# Nanobody mutations against a Brochothrix LytTR protein

The target is the LytTR family transcriptional regulator DNA-binding domain-containing protein from Brochothrix thermosphacta.

Target sequence: MSKKIRLPCENILYFEKKRRLVIITTLHEVFSPYLTTTEVLKQLDTSFIQIHRSYIINSRYVINSGNNKVTVTDSHEEIINLPIGRTFQQSVKQKLRRL

Starting nanobody, numbered sequentially along its chain: QLQLVESGGGLVQAGGSLRLSCTASGFSTLMGWFRQGPGKEREFVASITSNTGYTNYADSVKGRFTISRDNAKNTLYLQMNSLKSEDTAVYYCAAVPEGYFYLYLDEDSADYWGKGTRVTVSS

Structure prediction before any mutation:
């Protein structure tokens, strides 16, 4: 049996690829569907940025960006530091220039 | 609330062509066409993503039908060529809600439907 499950994009903080699962951390809860990175990226607009082979972040929640880390927060107290992969550093720098 | 209005249906001879249009009141990430023939269940025909233009077709229409979209006009098209009597159906425009990430995105995710436009293919 198939399920229809959908999440408001504005509530998503980031995606983490773990083996066959994608961990989706939102403002309210966490989901772990079986998805590929390609299937995730096909649905997202340009406010979502892949920063690592395993991480895609919502730029709306970024509070700080360094050479090798991006910091995201839900503004409620949780601060999440995520690594920037070496091959993503230039593209992330360009996409987050406004920070 | 996304509203979808189909047009372009009619009577056409086998081997002929027809172009269906669907005007949407807003954007949707995935739009498509379904059809329901006499005495049959509604079936998928074609879909297109608005952001990437990625298309899918049912095997029964591949090579004969072409889906396209004009994002400036919020209009979805289905160009139907080499029509067969089996293509006789009511054709429905469908769309998924915007602003969501789908854990299981497919054609069954559509929540918005037009009222349909009838296509009759005569021999």

Every structure and binding outcome here is computed, not measured.

## CDR3 along the target's strand

Would p.Phe101Leu + p.Ser109Tyr be predicted to mature affinity?

Result: No, predicted affinity erodes sharply, and the parent sequence stays. Binder Phe101 lies among target Ile12, Phe15, Ile24, Leu35, Val40 and Leu44, whereas binder Ser109 only grazes target Lys4. The mutant cannot be placed reliably. Leucine may underfill that hydrophobic pocket, though either mutation could be responsible.

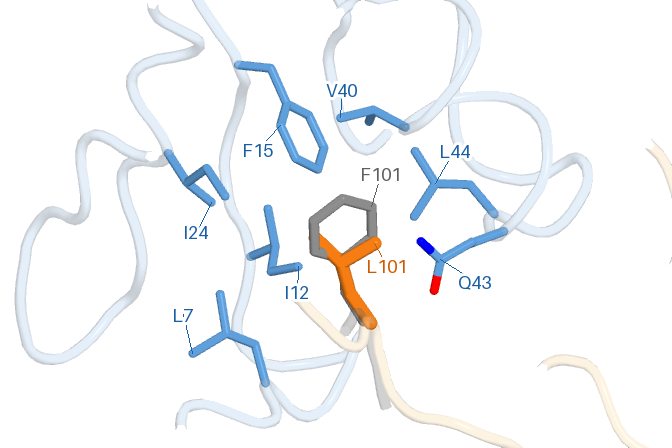
The p.Phe101Leu site near target Ile12, Phe15 and Val40, with the old side chain gray, the new one orange and target residues blue. Here and below, any dashes link polar atoms that lie close in one sampled model; the description keeps to bonds found in a majority of the models.

Would ordering p.Tyr104Glu + p.Leu105Phe be expected to give a better binder?

Result: Yes, a better predicted binder, which becomes the parent sequence. Binder Glu104 rests against target Lys3 as tyrosine did, while binder position 105 loses steady contact with target Gln43. An acid may suit the basic neighbourhood, but neither mutation is tested alone.

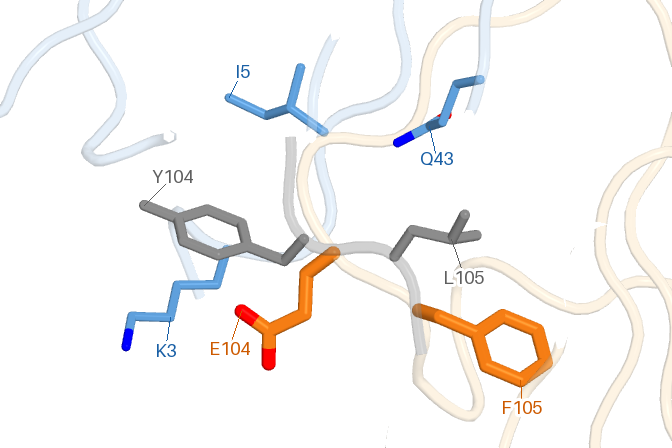
The p.Tyr104Glu + p.Leu105Phe sites with target Lys3, Ile5 and Gln43.

What is the expected binding outcome of p.Tyr100Lys + p.Tyr102Phe relative to the parent sequence?

Result: Likely severely impaired, so both are dropped. Binder Tyr100 covers target Arg6, Leu7 and Pro8, and binder Tyr102 also meets that arginine. No dependable complex emerges for the mutant. Lysine removes a ring and may repel the arginine, while phenylalanine removes only a hydroxyl.

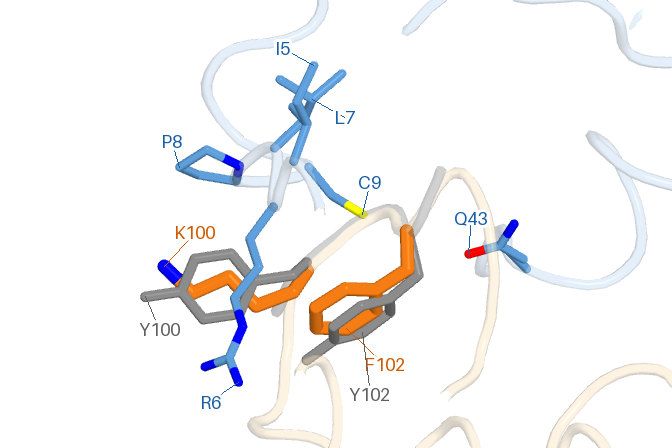
The p.Tyr100Lys + p.Tyr102Phe sites with target Arg6, Leu7, Pro8 and Gln43.

How does p.Tyr102Ala + p.Leu103Asn rate as a modification to predicted binding?

Result: Very harmful, most likely, and not kept. In the parent sequence, Tyr102 leans on target Arg6, and Leu103 on target Ile5 and Pro33. The mutant's placement is uncertain; removing two nonpolar surfaces together may leave too little packing.

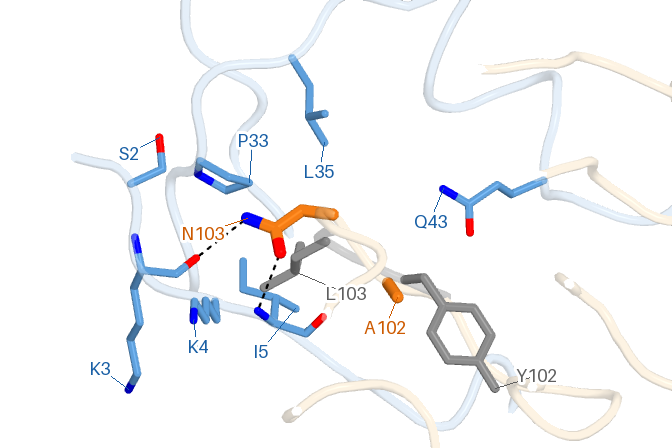
The p.Tyr102Ala + p.Leu103Asn sites with target Ile5, Pro33 and Gln43.

## CDR1 and CDR2 beside the target's helix

In what direction, if any, would p.Thr29Gln + p.Leu30Trp move predicted binding?

Result: Upward, and both enter the parent sequence. Binder Thr29 scarcely reached target Gln43, and binder Leu30 had no consistent partner. Now Gln29 hydrogen-bonds to that glutamine and Trp30 lies against it, suggesting that larger side chains bridge a gap.

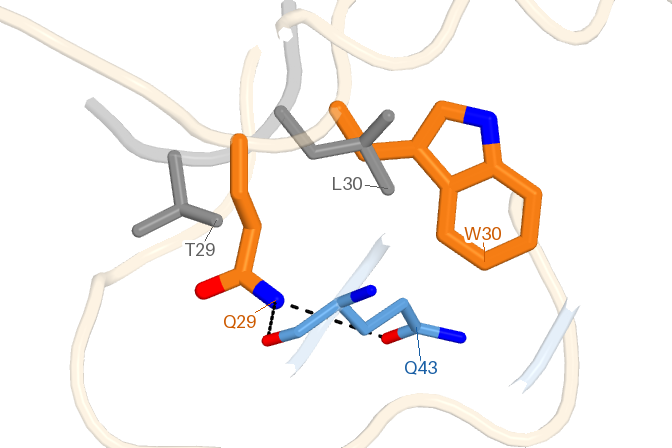
The p.Thr29Gln + p.Leu30Trp sites with target Gln43.

In predicted binding, is p.Tyr54Ser an improvement or a regression?

Result: An improvement, and it is carried forward. Binder position 54 gives up its contact with target Lys42, but binder Asn51 now packs there, and binder Glu104 gains a backbone hydrogen bond with target Ile5. Removing the bulky ring may let the loops settle.

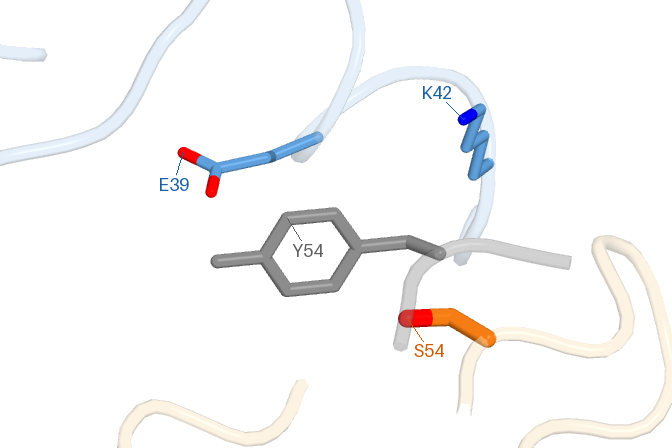
The p.Tyr54Ser site with target Glu39 and Lys42.

## The hydrophobic pocket and its surroundings

Would p.Tyr100Asp + p.Phe101Leu be predicted to mature affinity?

Result: No, modelled affinity erodes greatly, and the parent sequence stands. The mutant has no trustworthy binding position. It lacks both the ring covering target Arg6 to Pro8 and the ring filling the pocket, so lost packing is a plausible cause.

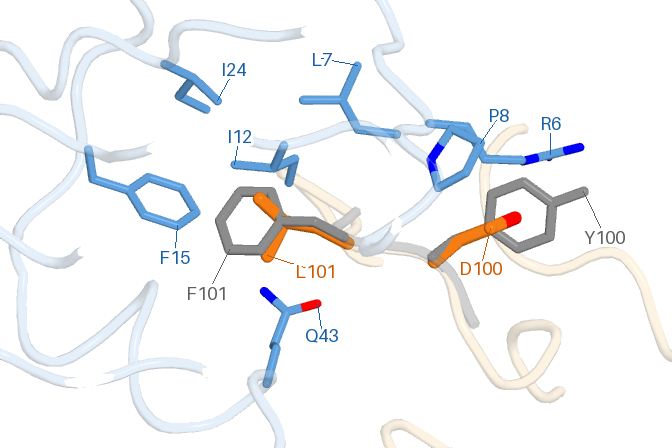
The p.Tyr100Asp + p.Phe101Leu sites with target Arg6, Pro8, Ile12 and Phe15.

Would ordering p.Phe101Trp + p.Leu103Val be expected to give a better binder?

Result: No, a roughly equivalent one by prediction, and it is not adopted. Binder Trp101 keeps the pocket contacts and adds a hydrogen bond to the backbone of target Val40. Binder Val103 holds target Ile5 but loses Lys4 and Pro33. The pocket apparently accepts a larger aromatic, though gains and losses may cancel.

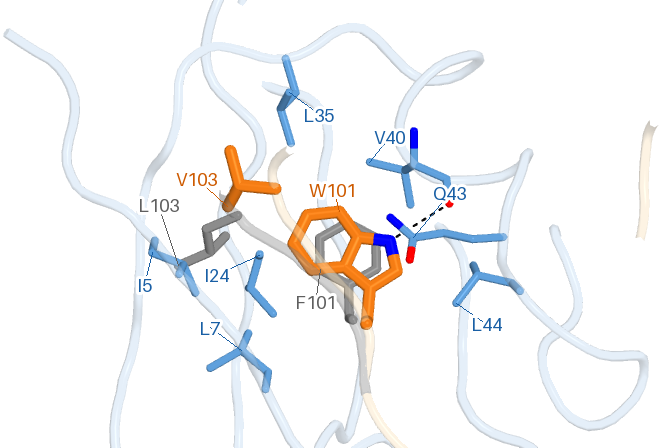
The p.Phe101Trp + p.Leu103Val sites with target Ile5, Leu7, Ile24 and Val40.

What binding outcome is expected for p.Asn51Thr + p.Pro97Asp?

Result: Likely comparable to the parent sequence, which stays. Binder Thr51 preserves the hydrogen bond to the backbone of target Lys42. Binder Asp97 replaces packing against target Arg6 with a salt bridge, but binder Ser109 loses its bond to that arginine, perhaps offsetting the gain.

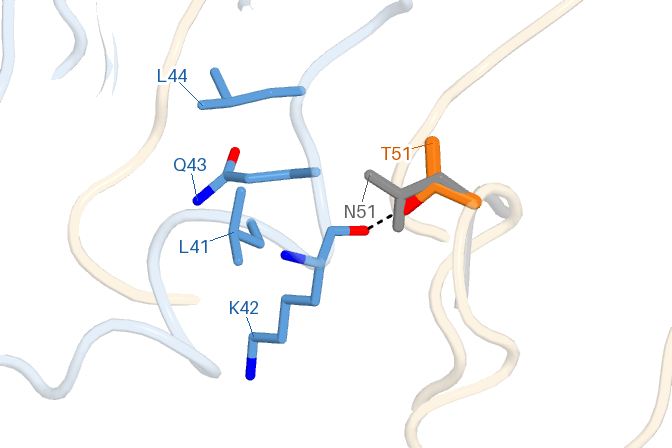
The p.Asn51Thr site with target Leu41 to Leu44, the old binder laid onto the new pose.

How does p.Gln29Thr + p.Asp111Ala rate for predicted binding?

Result: Harmful, most likely, so it is set aside. Binder Gln29 by now only brushes target Gln43, and threonine packs there. Binder Ala111 cannot make aspartate's salt bridge to target Arg6, and binder Ser109 also releases that arginine, which makes these losses the likelier cause.

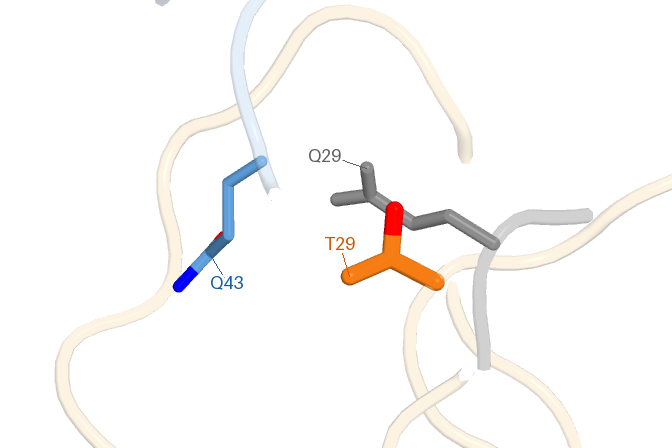
The p.Gln29Thr site with target Gln43.

Which way, if at all, would p.Pro97Thr + p.Phe101Gln move predicted binding?

Result: Steeply downward, and neither is kept. Binder Pro97 had rested on target Arg6, with binder Phe101 in the pocket. The mutant finds no convincing fit, possibly because burying a polar amide among hydrophobic side chains is costly.

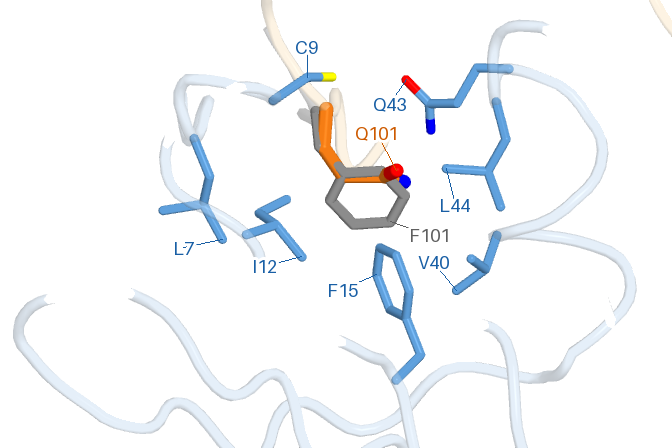
The p.Phe101Gln site with target Ile12, Phe15, Val40 and Leu44.

Is p.Phe101Leu + p.Tyr102Phe a predicted improvement or regression in binding?

Result: A large predicted regression, leaving the parent sequence unchanged. Binder Phe102 reproduces tyrosine's contacts. Binder Leu101 retains its backbone bond with target Leu7 but no longer reaches target Ile24, Leu35, Val40 or Leu44. This points to an underfilled pocket, although leucine is not tested alone.

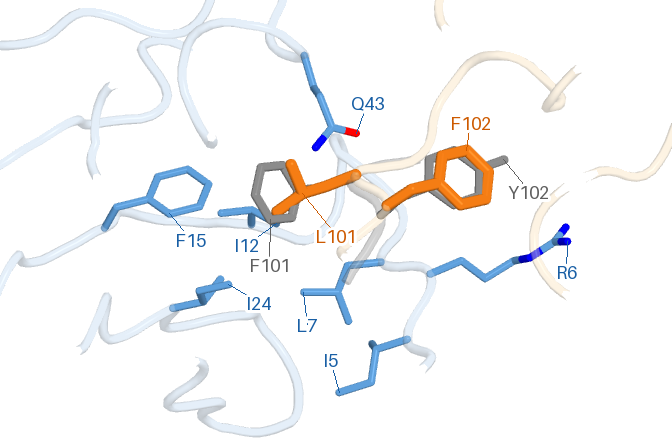
The p.Phe101Leu + p.Tyr102Phe sites with target Arg6, Leu7, Phe15 and Ile24.

## The CDR3 backbone and its neighbours

Would p.Gly99Gln be predicted to mature affinity?

Result: No, computed affinity erodes badly, so glycine stays. The backbone bond with target Cys9 survives, but binder Asn51 and Thr52 lose packing against target Lys42. Glycine may permit a loop shape that glutamine strains; the local contacts alone do not explain the drop.

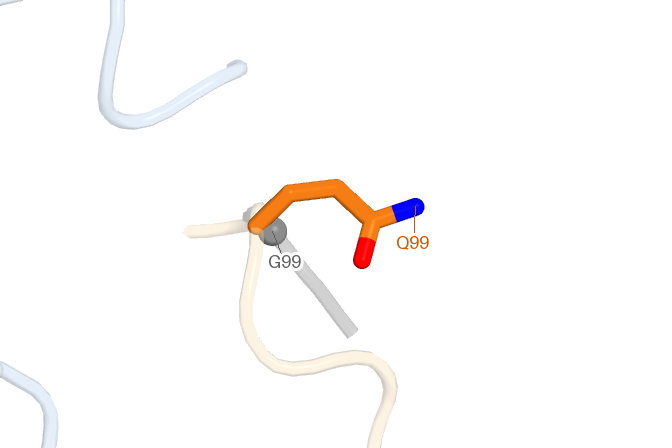
The p.Gly99Gln site, with no target residue close enough to draw.

Would ordering p.Leu103Phe + p.Glu104Tyr be expected to give a better binder?

Result: No, predicted binding is about equivalent, and the parent sequence remains. Binder Phe103 additionally reaches target Arg6, Leu7, Ile24 and Phe31. Binder Tyr104 touches target Lys3 but forfeits glutamate's salt bridge to it and the backbone bond with target Ile5. Extra packing may balance lost polar interactions.

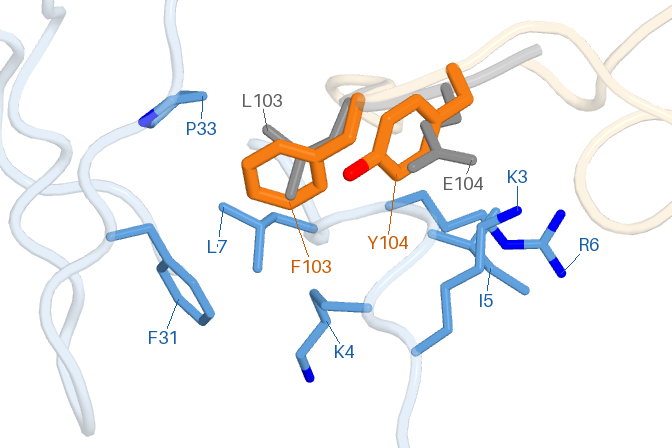
The p.Leu103Phe + p.Glu104Tyr sites with target Lys3, Ile5, Phe31 and Pro33.

What binding outcome is expected for p.Glu98Pro + p.Leu103Asp?

Result: Likely improved, and this mutant becomes the parent sequence. Binder position 98 has no lasting target contact before or after. Binder Asp103 loses target Pro33, stays against Lys4 and Ile5, and bonds to the Ile5 backbone through its side chain instead of its main chain. Proline may stiffen the loop and aspartate may suit the nearby lysines, but their contributions cannot be separated.

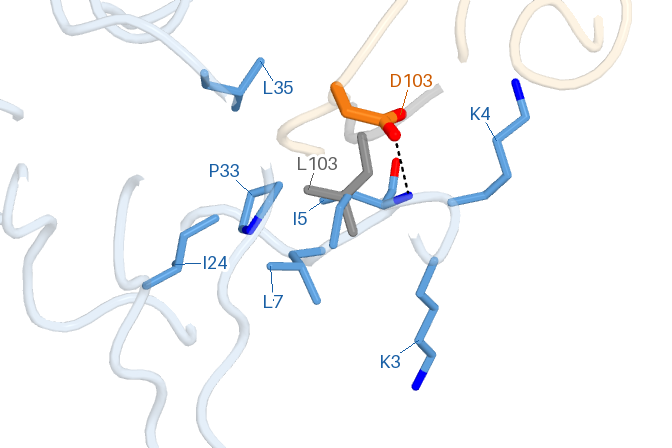
The p.Leu103Asp site with target Lys3, Lys4, Ile5 and Pro33.

## CDR2 and the strand surface

How does p.Ser54Gln + p.Tyr100Leu rate for predicted binding?

Result: Strongly harmful, most likely, and it is discarded. In the parent sequence, Ser54 now touches target Lys42, and Tyr100 spans target Arg6 to Pro8. The mutant's position is unresolved, so crowding at the helix and loss of the flat ring both remain possible causes.

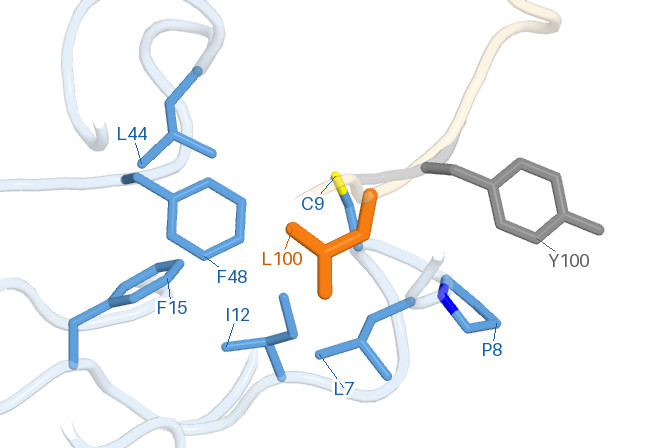
The p.Tyr100Leu site with target Leu7, Pro8 and Cys9, the mutant laid onto the earlier design's pose.

In what direction, if any, would p.Thr52Ile move predicted binding?

Result: Far downward, so threonine stays. Binder Thr52 nestles against target Lys42 and hydrogen-bonds to its backbone, whereas isoleucine, with no hydroxyl, hardly meets it. Binder Asn51 also loses its bond to the backbone of target Leu44, suggesting that threonine helps seat CDR2.

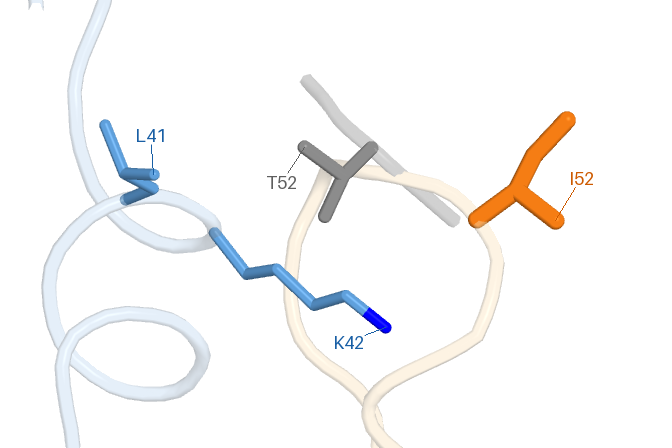
The p.Thr52Ile site with target Leu41 and Lys42.

## The whole interface

The best design carries p.Thr29Gln + p.Leu30Trp + p.Tyr54Ser + p.Glu98Pro + p.Leu103Asp + p.Tyr104Glu + p.Leu105Phe. It is confidently modelled and predicted to bind far better than the start.

Final sequence: QLQLVESGGGLVQAGGSLRLSCTASGFSQWMGWFRQGPGKEREFVASITSNTGSTNYADSVKGRFTISRDNAKNTLYLQMNSLKSEDTAVYYCAAVPPGYFYDEFDEDSADYWGKGTRVTVSS

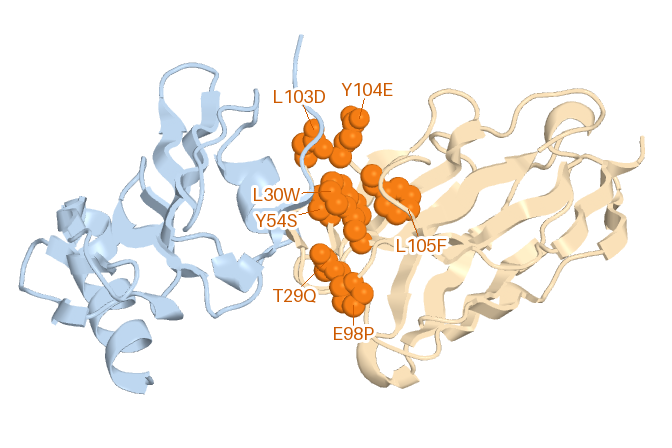
The final complex, with the target pale blue, the binder pale orange and side chains that differ from the start as orange spheres.

The predictions favor a large aromatic at binder position 101, filling the hydrophobic pocket while its backbone pairs with target Leu7. Beside it they favor binder Gly99, Tyr100 and Tyr102, although the tyrosines are changed only alongside other residues. Binder position 103 is more permissive, accepting valine, phenylalanine or aspartate in the combinations tried.

Around this core, the predictions favor acids facing basic residues: binder Glu104 and Asp106 pair with target Lys4, and binder Asp111 with target Arg6. Along target Lys42 to Leu44, they favor packing from binder Trp30, compact hydrogen-bonding side chains at binder 51 and 52, and a small residue at 54. They argue against a smaller or polar pocket residue, a nonaromatic replacement for binder Tyr100, added bulk at Gly99, and losing the Thr52 hydroxyl or the Asp111 charge.